# Tuning a helical minibinder against a phosphoesterase

The target is a phosphoesterase: MMSAKLKNKDNFLVGVISDTHGLLRPGIAKIFNGTDLIIHAGDVDRPNILEALREIAPVTAVRGNMDYGEWANKLPVTEIIEIGNVCLYMFHNPYQLDLDPGAAGFAAVINGHTHNPFVEKKNGVLFLNPGSAGPKRGDYPVTVSLLHIRGSDLDAQIIQMDE

The starting minibinder: NEREEKRKELAKKIRKIFLKIYRARGRILDLQNEYDRKASEGDGGSEESQKELAEILRKIEKYKEEVRKLKKELRELEAEEAAQ

Co-folded model of the target and the binder:
């Protein structure tokens, strides 16, 4: 499966979403309008979520711990995303990372699982969790992220959704 | 330059090993869950049940050995990078 056709650009916009748990909010299409790629960091829960996201942009997804069934077995547990001049590494549970992504030359590591939106650069690697776009849980906000790629520079923006 | 190209090629090799390690770990987890399920469901004393459980353990050990080999290869690539 080919990712988006991204070869003739210097700047890229990536929609980052996770932990939808079977819910795709109507505001997603507006927020992700114009993205070159949407990446889903797992816990999709229903395959129609990915189908709906594909109406907006090409989609790459990984399998979360709540993704069951034959459709989910086709999702990889981890994915490398090559876009422009950078490589991103994605898998669902951040607590499973025990190798050095900087040594691998990854510009970013993208996770879900915790439902806690998170952006931090550490040792030249951007660590991004878009939070949960699914049903609201306690005091955690409902969020997604936009990842801007400009050459080798990455900038991530957490976007809180009303509903 | 040649040094920068070498560094990029080493990073590529390291990324492939990352992918292989995490995929193998996913298979180990799936097999561990299968083992636990069969051990709790079955009549754990039958010879056929014991044979099935033993086969799952052999597959787990195979994947664990694969991870050990990949980690060794990773250390070698990291040493090669440091020598650059």
């Amino acid at each position: 499966m080919m990712s988006a056709k991204l070869k003739n650009k210097d700047n890229f916009l990536v929609g980052v979403i996770s932990d939808t748990h079977g819910l795709l909010r109507p505001g997603i299409a507006k927020i992700f309008n114009g993205t070159d790629l949407i990446i889903h960091a797992g816990d999709v829960d229903r395959p129609n979520i990915l189908e709906a996201l594909r109406e907006i942009a090409p989609v790459t997804a990984v399998r979360g711990n709540m993704d069951y069934g034959e459709w989910a077995n086709k999702l990889p547990v981890t994915e490398i995303i090559e876009i422009g001049n950078v490589c991103l590494y994605m898998f669902h549970n951040p607590y499973q990372l025990d190798l050095d992504p900087g040594a691998a030359g990854f510009a970013a590591v993208i996770n879900g699982h915790t439902h806690n939106p998170f952006v931090e650069k550490k040792n030249g690697v951007l660590f991004l969790n878009p939070g949960s776009a699914g049903p609201k849980r306690g005091d955690y906000p409902v969020t997604v992220s936009l990842l801007h790629i400009r050459g080798s520079d990455l900038d991530a923006q957490i976007i809180q959704m009303d509903e | 330059n040649e040094r920068e190209e070498k560094r990029k090629e080493l990073a590529k090799k390291i990324r492939k090993i990352f992918l292989k390690i995490y995929r193998a770990r996913g298979r180990i987890l799936d097999l561990q869950n299968e083992y636990d399920r069969k051990a709790s469901e079955g009549d754990g004393g039958s010879e056929e049940s014991q044979k099935e459980l033993a086969e799952i353990l052999r597959k787990i050990e195979k994947y664990k050995e694969e991870v050990r080999k990949l980690k060794k290869e990773l250390r070698e690539l990291e040493a090669e990078e440091a020598a650059q």

All structures and binding changes here are computed predictions, not measurements.

## The first helix and the patch around target A104

The first variant, I14L+K71R, ranks worse than the starting design, our initial baseline. Binder I14, on the first helix, rests against target A103 and A104, while K71, on the second, only grazes target D98. Leucine may fit the alanines less neatly, but the variant has no reliable predicted pose, and either change could be responsible.

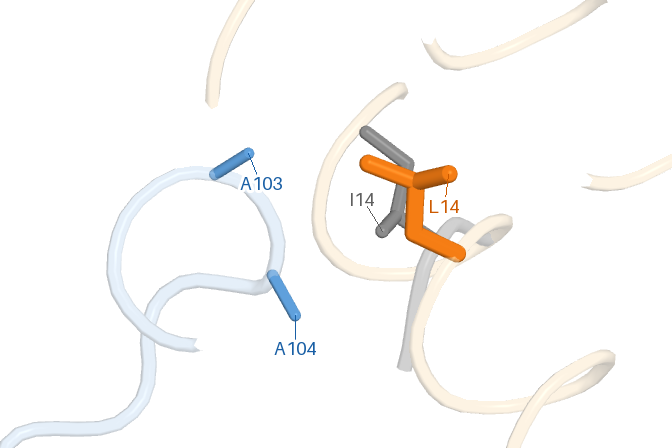
I14L beside target A103 and A104, with the old side chain in gray, the new one in orange and target residues in blue. These views use one predicted model apiece and draw its polar contacts as dashes; a bond that most other predictions lack is treated as absent in the text.

A11P is predicted to impair binding. The binder's alanine lightly brushes target A103, A104 and G105; with proline, the placement of the binder becomes uncertain. Proline cannot donate a backbone hydrogen bond, so it probably disturbs the helix.

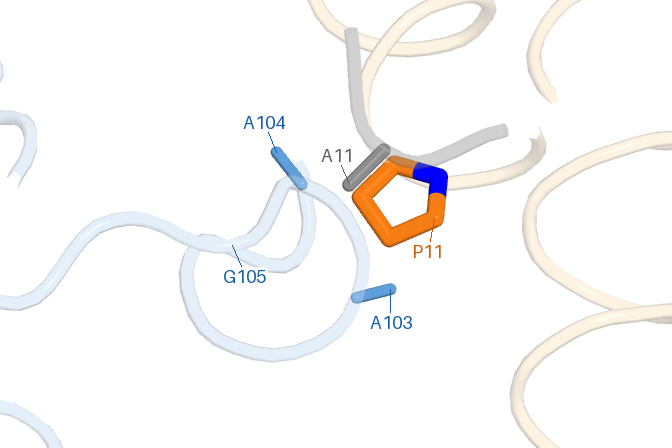
A11P next to target A103, A104 and G105.

With A11E+F18D, the modelled interaction gets much weaker. Binder F18 normally nestles among target L99, D100, P101 and F106. No dependable pose emerges, but a short acid seems ill suited to a mostly oily patch that already has an aspartate at its edge. The glutamate at binder position 11 may add to the cost.

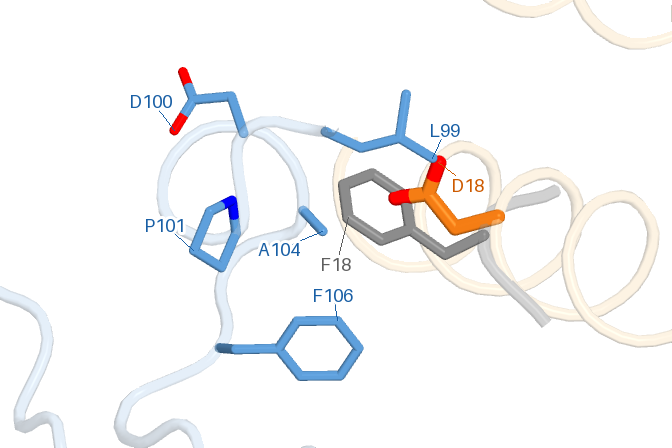
F18D, overlaid on the earlier design's pose, with target L99, D100, P101, A104 and F106.

R15E+L19A ranks far worse. In the baseline, binder R15 lies against target C87, A104 and F106 and hydrogen bonds to the A104 backbone, while binder L19 covers target I80. Glutamate cannot replace arginine as a donor, and alanine lacks leucine's reach. Both losses could matter, though the variant cannot be placed with confidence.

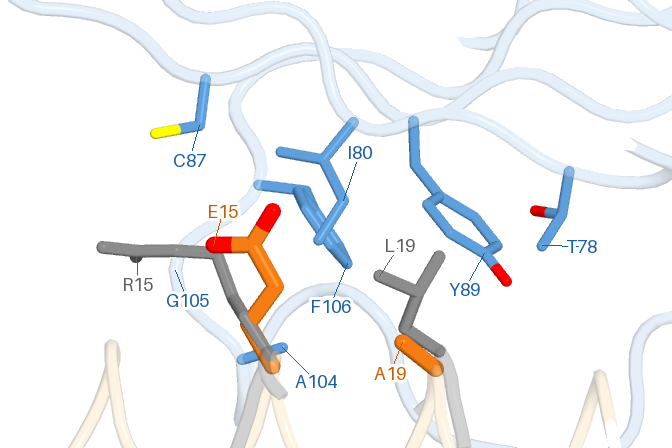
R15E+L19A, overlaid on the earlier design's pose, near target I80, C87, A104 and F106.

A11S+L19M leaves predicted binding about the same. The serine hydrogen bonds to the backbone of target A103, and the methionine extends beyond target I80 to T78, E79 and Y89. These extra contacts bring no clear benefit, so the starting design remains the baseline.

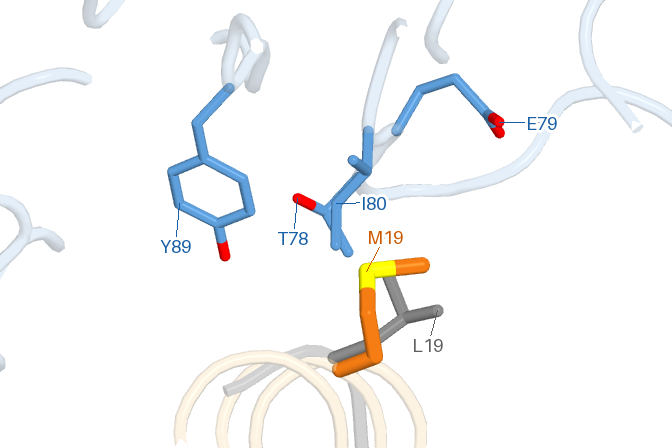
L19M among target T78, E79, I80 and Y89.

Predicted binding is much stronger with A11Y+L74Y, which becomes the baseline. Binder Y11 settles against target A103, A104 and G105, a surface alanine hardly reached. On the second helix, Y74 keeps leucine's contact with target L99 and adds a hydrogen bond to the D100 backbone.

Elsewhere, binder R15 and Y22 gain hydrogen bonds to the backbones of target G105 and L99, respectively, and binder R23 forms a salt bridge with target E79. The larger rings may seat the whole binder more snugly, but their contributions cannot be separated.

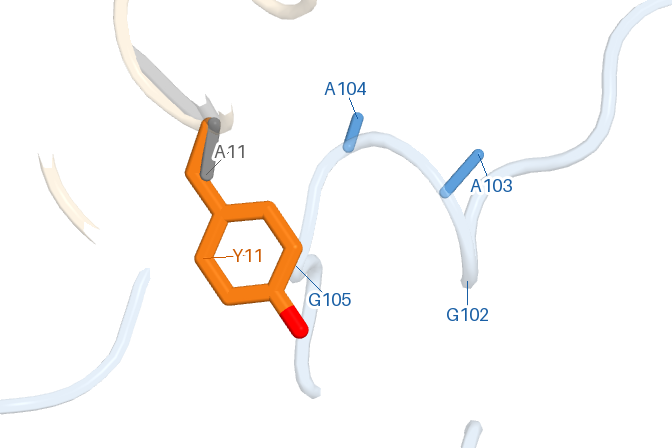
A11Y alongside target G102, A103, A104 and G105.

## The hydrophobic center and the edge near target V77

F18L+L19E is predicted to diminish binding sharply. In this baseline, binder F18 also reaches target Y89 and A104, and binder L19 meets target T78, E79 and I80. The variant has no trustworthy pose. Plausibly, leucine underfills the ring's space, while glutamate brings a negative charge too near target E79.

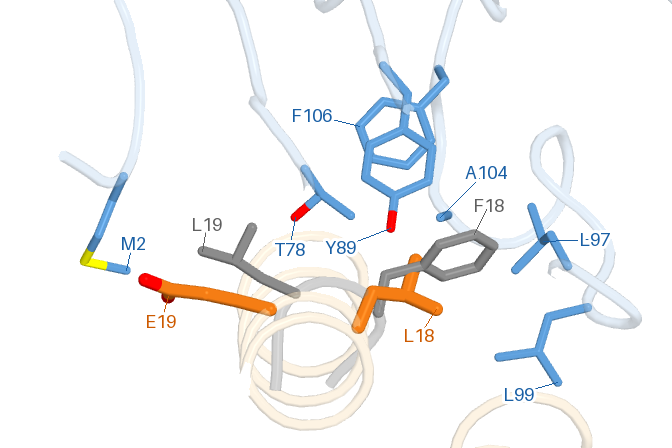
F18L+L19E with target residues including T78, Y89, L99 and F106.

R23N ranks better and is carried forward. On the first helix, arginine leans on target T78 and pairs with E79, whereas asparagine only skims V77 and T78. Binder Y22 gains contact with target Q96 but loses its hydrogen bond to the L99 backbone, and binder L19 leaves target T78. The contacts do not readily explain the gain, but they show that a salt bridge can be dispensable.

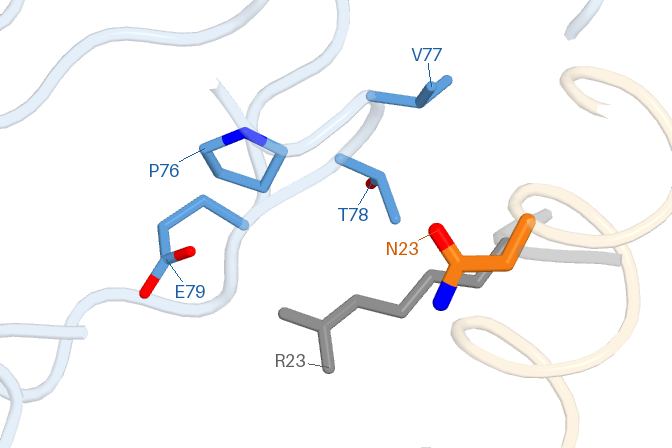
R23N beside target P76, V77, T78 and E79.

The modelled interaction is essentially unchanged by G26S+E81G, and the baseline stays. Serine on the first helix makes fuller contact with target V77, while glycine on the second gives up a glancing touch on target A103. Binder I21 also loses contact with target L99. These effects may be small, or may cancel.

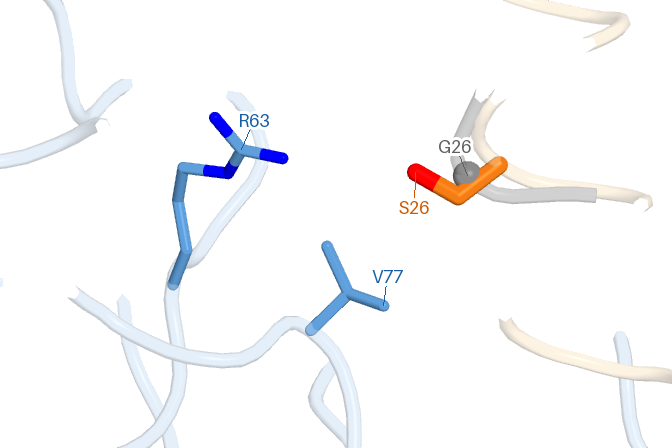
G26S with target R63 and V77.

## The aromatic contacts around target Y89 and L99

F18L+E78T makes predicted binding much weaker. Leucine retains target Y89, L99 and F106 but no longer reaches P101 or A104, and binder I14, I21 and Y22 each lose some packing. On the second helix, threonine removes a negative charge near target D100 and touches A103. That looks helpful, so the missing ring is the likelier cause, though this pair cannot establish it.

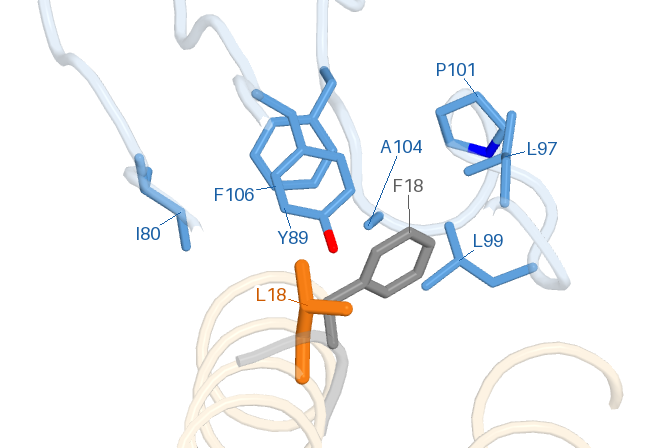
F18L amid target Y89, L99, P101, A104 and F106.

Y11F+Y22W ranks far below the baseline. Binder F11 keeps the tyrosine's packing partners, which directs suspicion to position 22. There, tyrosine hydrogen bonds to target Q96 and D98 and lies against L97 and L99. Tryptophan gives these up, while gaining contact with target F91 and a hydrogen bond to Y89. The salt bridge from binder D30 to target R63 also disappears, suggesting that the bulkier ring shifts the helix.

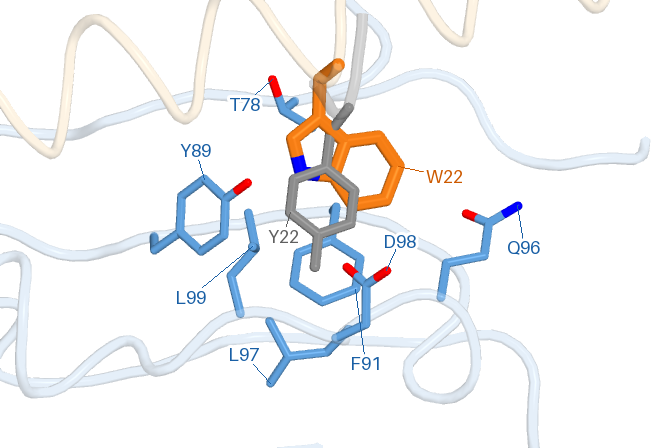
Y22W with target T78, Y89, F91 and Q96 through L99.

I14A+F18S is predicted to impair binding severely. Binder A14 keeps target A104 but loses A103, and of the ring's broad patch, binder S18 reaches only target Y89. New contacts elsewhere, including a hydrogen bond from binder E78 to the target D100 backbone, do not compensate. Shrinking side chains on neighboring helical turns probably hollows out the interface.

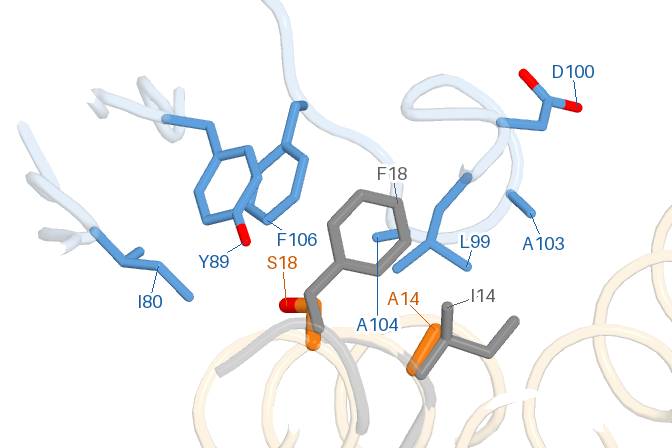
I14A+F18S facing target Y89, L99, A103, A104 and F106.

For F18H+L19A, the modelled interaction is far weaker. Histidine puts a smaller, more polar ring where phenylalanine met target L99 and F106, and alanine shortens the side chain that covered target I80. Lost hydrophobic packing is a reasonable guess, although the pose is too uncertain to confirm it.

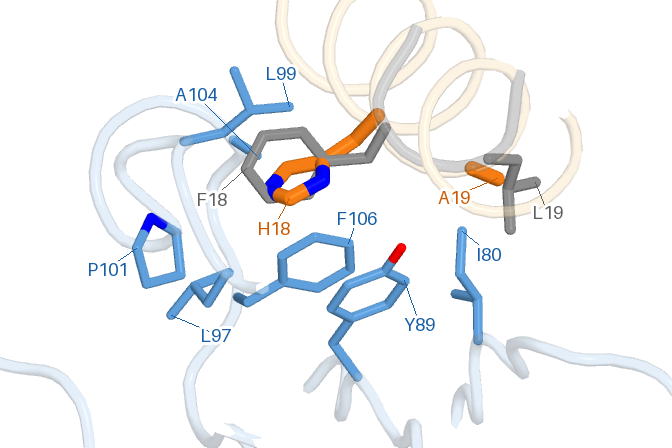
F18H+L19A near target I80, Y89, L99 and F106.

Y22F+E81G is predicted to improve binding and becomes the baseline. Without its hydroxyl, binder residue 22 loses its hydrogen bonds to target Q96 and D98. The ring trades contact with target L99 for F91, keeping T78, Y89, Q96 and L97. Binder G81 has no lasting contact with the target.

Burying a hydroxyl means stripping water from it, and here its hydrogen bonds may not repay that cost. E81G also appeared in a neutral pair, which hints that Y22F drives the gain, but neither change is tested alone.

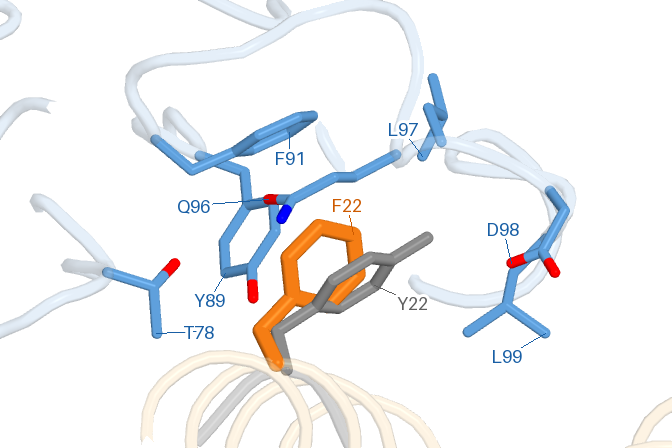
Y22F among target T78, Y89, F91 and Q96 through L99.

On its own, F18L ranks worse. Leucine still meets target Y89 and F106 but loses L99, P101 and A104, along with the hydrogen bond from its own backbone to Y89. Binder I21 comes away from target L99, and new packing by binder K71 and E78 does not make up the difference. With the change isolated, it appears that this patch needs the ring's breadth as well as its hydrophobicity.

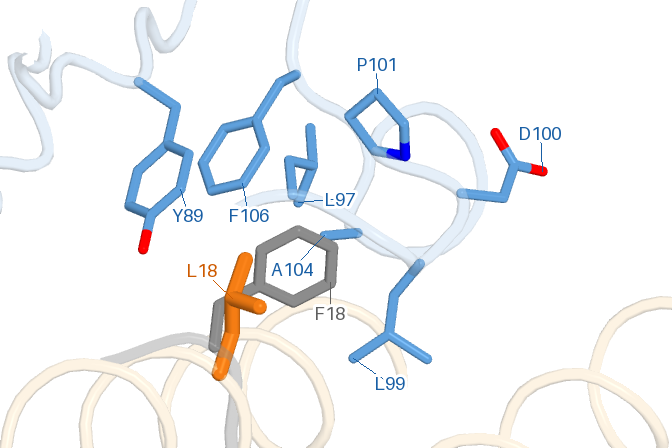
F18L beside target Y89, L99, P101, A104 and F106.

## The whole interface

The best design carries A11Y+Y22F+R23N+L74Y+E81G and ranks far better than the start, with a confidently predicted interface.

Its sequence: NEREEKRKELYKKIRKIFLKIFNARGRILDLQNEYDRKASEGDGGSEESQKELAEILRKIEKYKEEVRKLKKEYRELEAEGAAQ

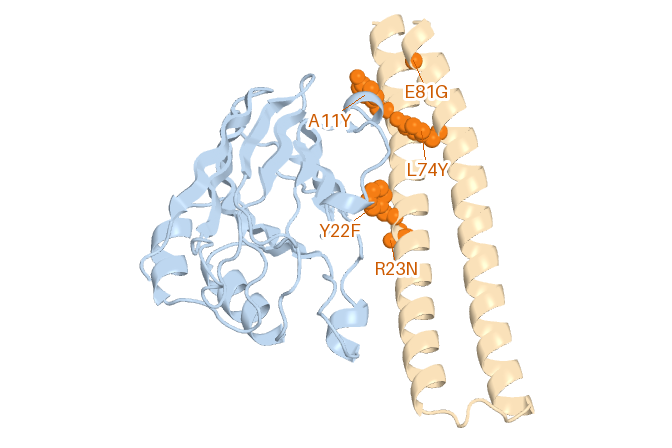
The final complex, with the target in pale blue, the binder in pale orange and side chains that differ from the start as orange spheres.

The predictions favor a binder with an aromatic, hydrophobic center. Phenylalanine at binder position 18 spans target Y89, L99, P101, A104 and F106, and every variant that replaces it ranks lower. Another phenylalanine at 22 suits the surface around target Y89 and F91. Binder I14, L19 and I21 supply the surrounding nonpolar packing, and tyrosines at 11 and 74, favored as a pair, reach target A103 through G105 and L99 through D100.

Around that center, the best model keeps binder R15 hydrogen bonded to the target backbone, with salt bridges from binder R25 and K71 to target D98 and from binder D30 to target R63, though none is tested in isolation. At binder position 23, asparagine is preferred to arginine.

The predictions argue against proline at binder position 11 and smaller or polar residues at 18. On the less direct evidence of paired changes, they also discourage tryptophan at 22, acids at 15 or 19, and trimming 14 or 19 to alanine. They reward well-fitted rings more reliably than extra contacts at the rim.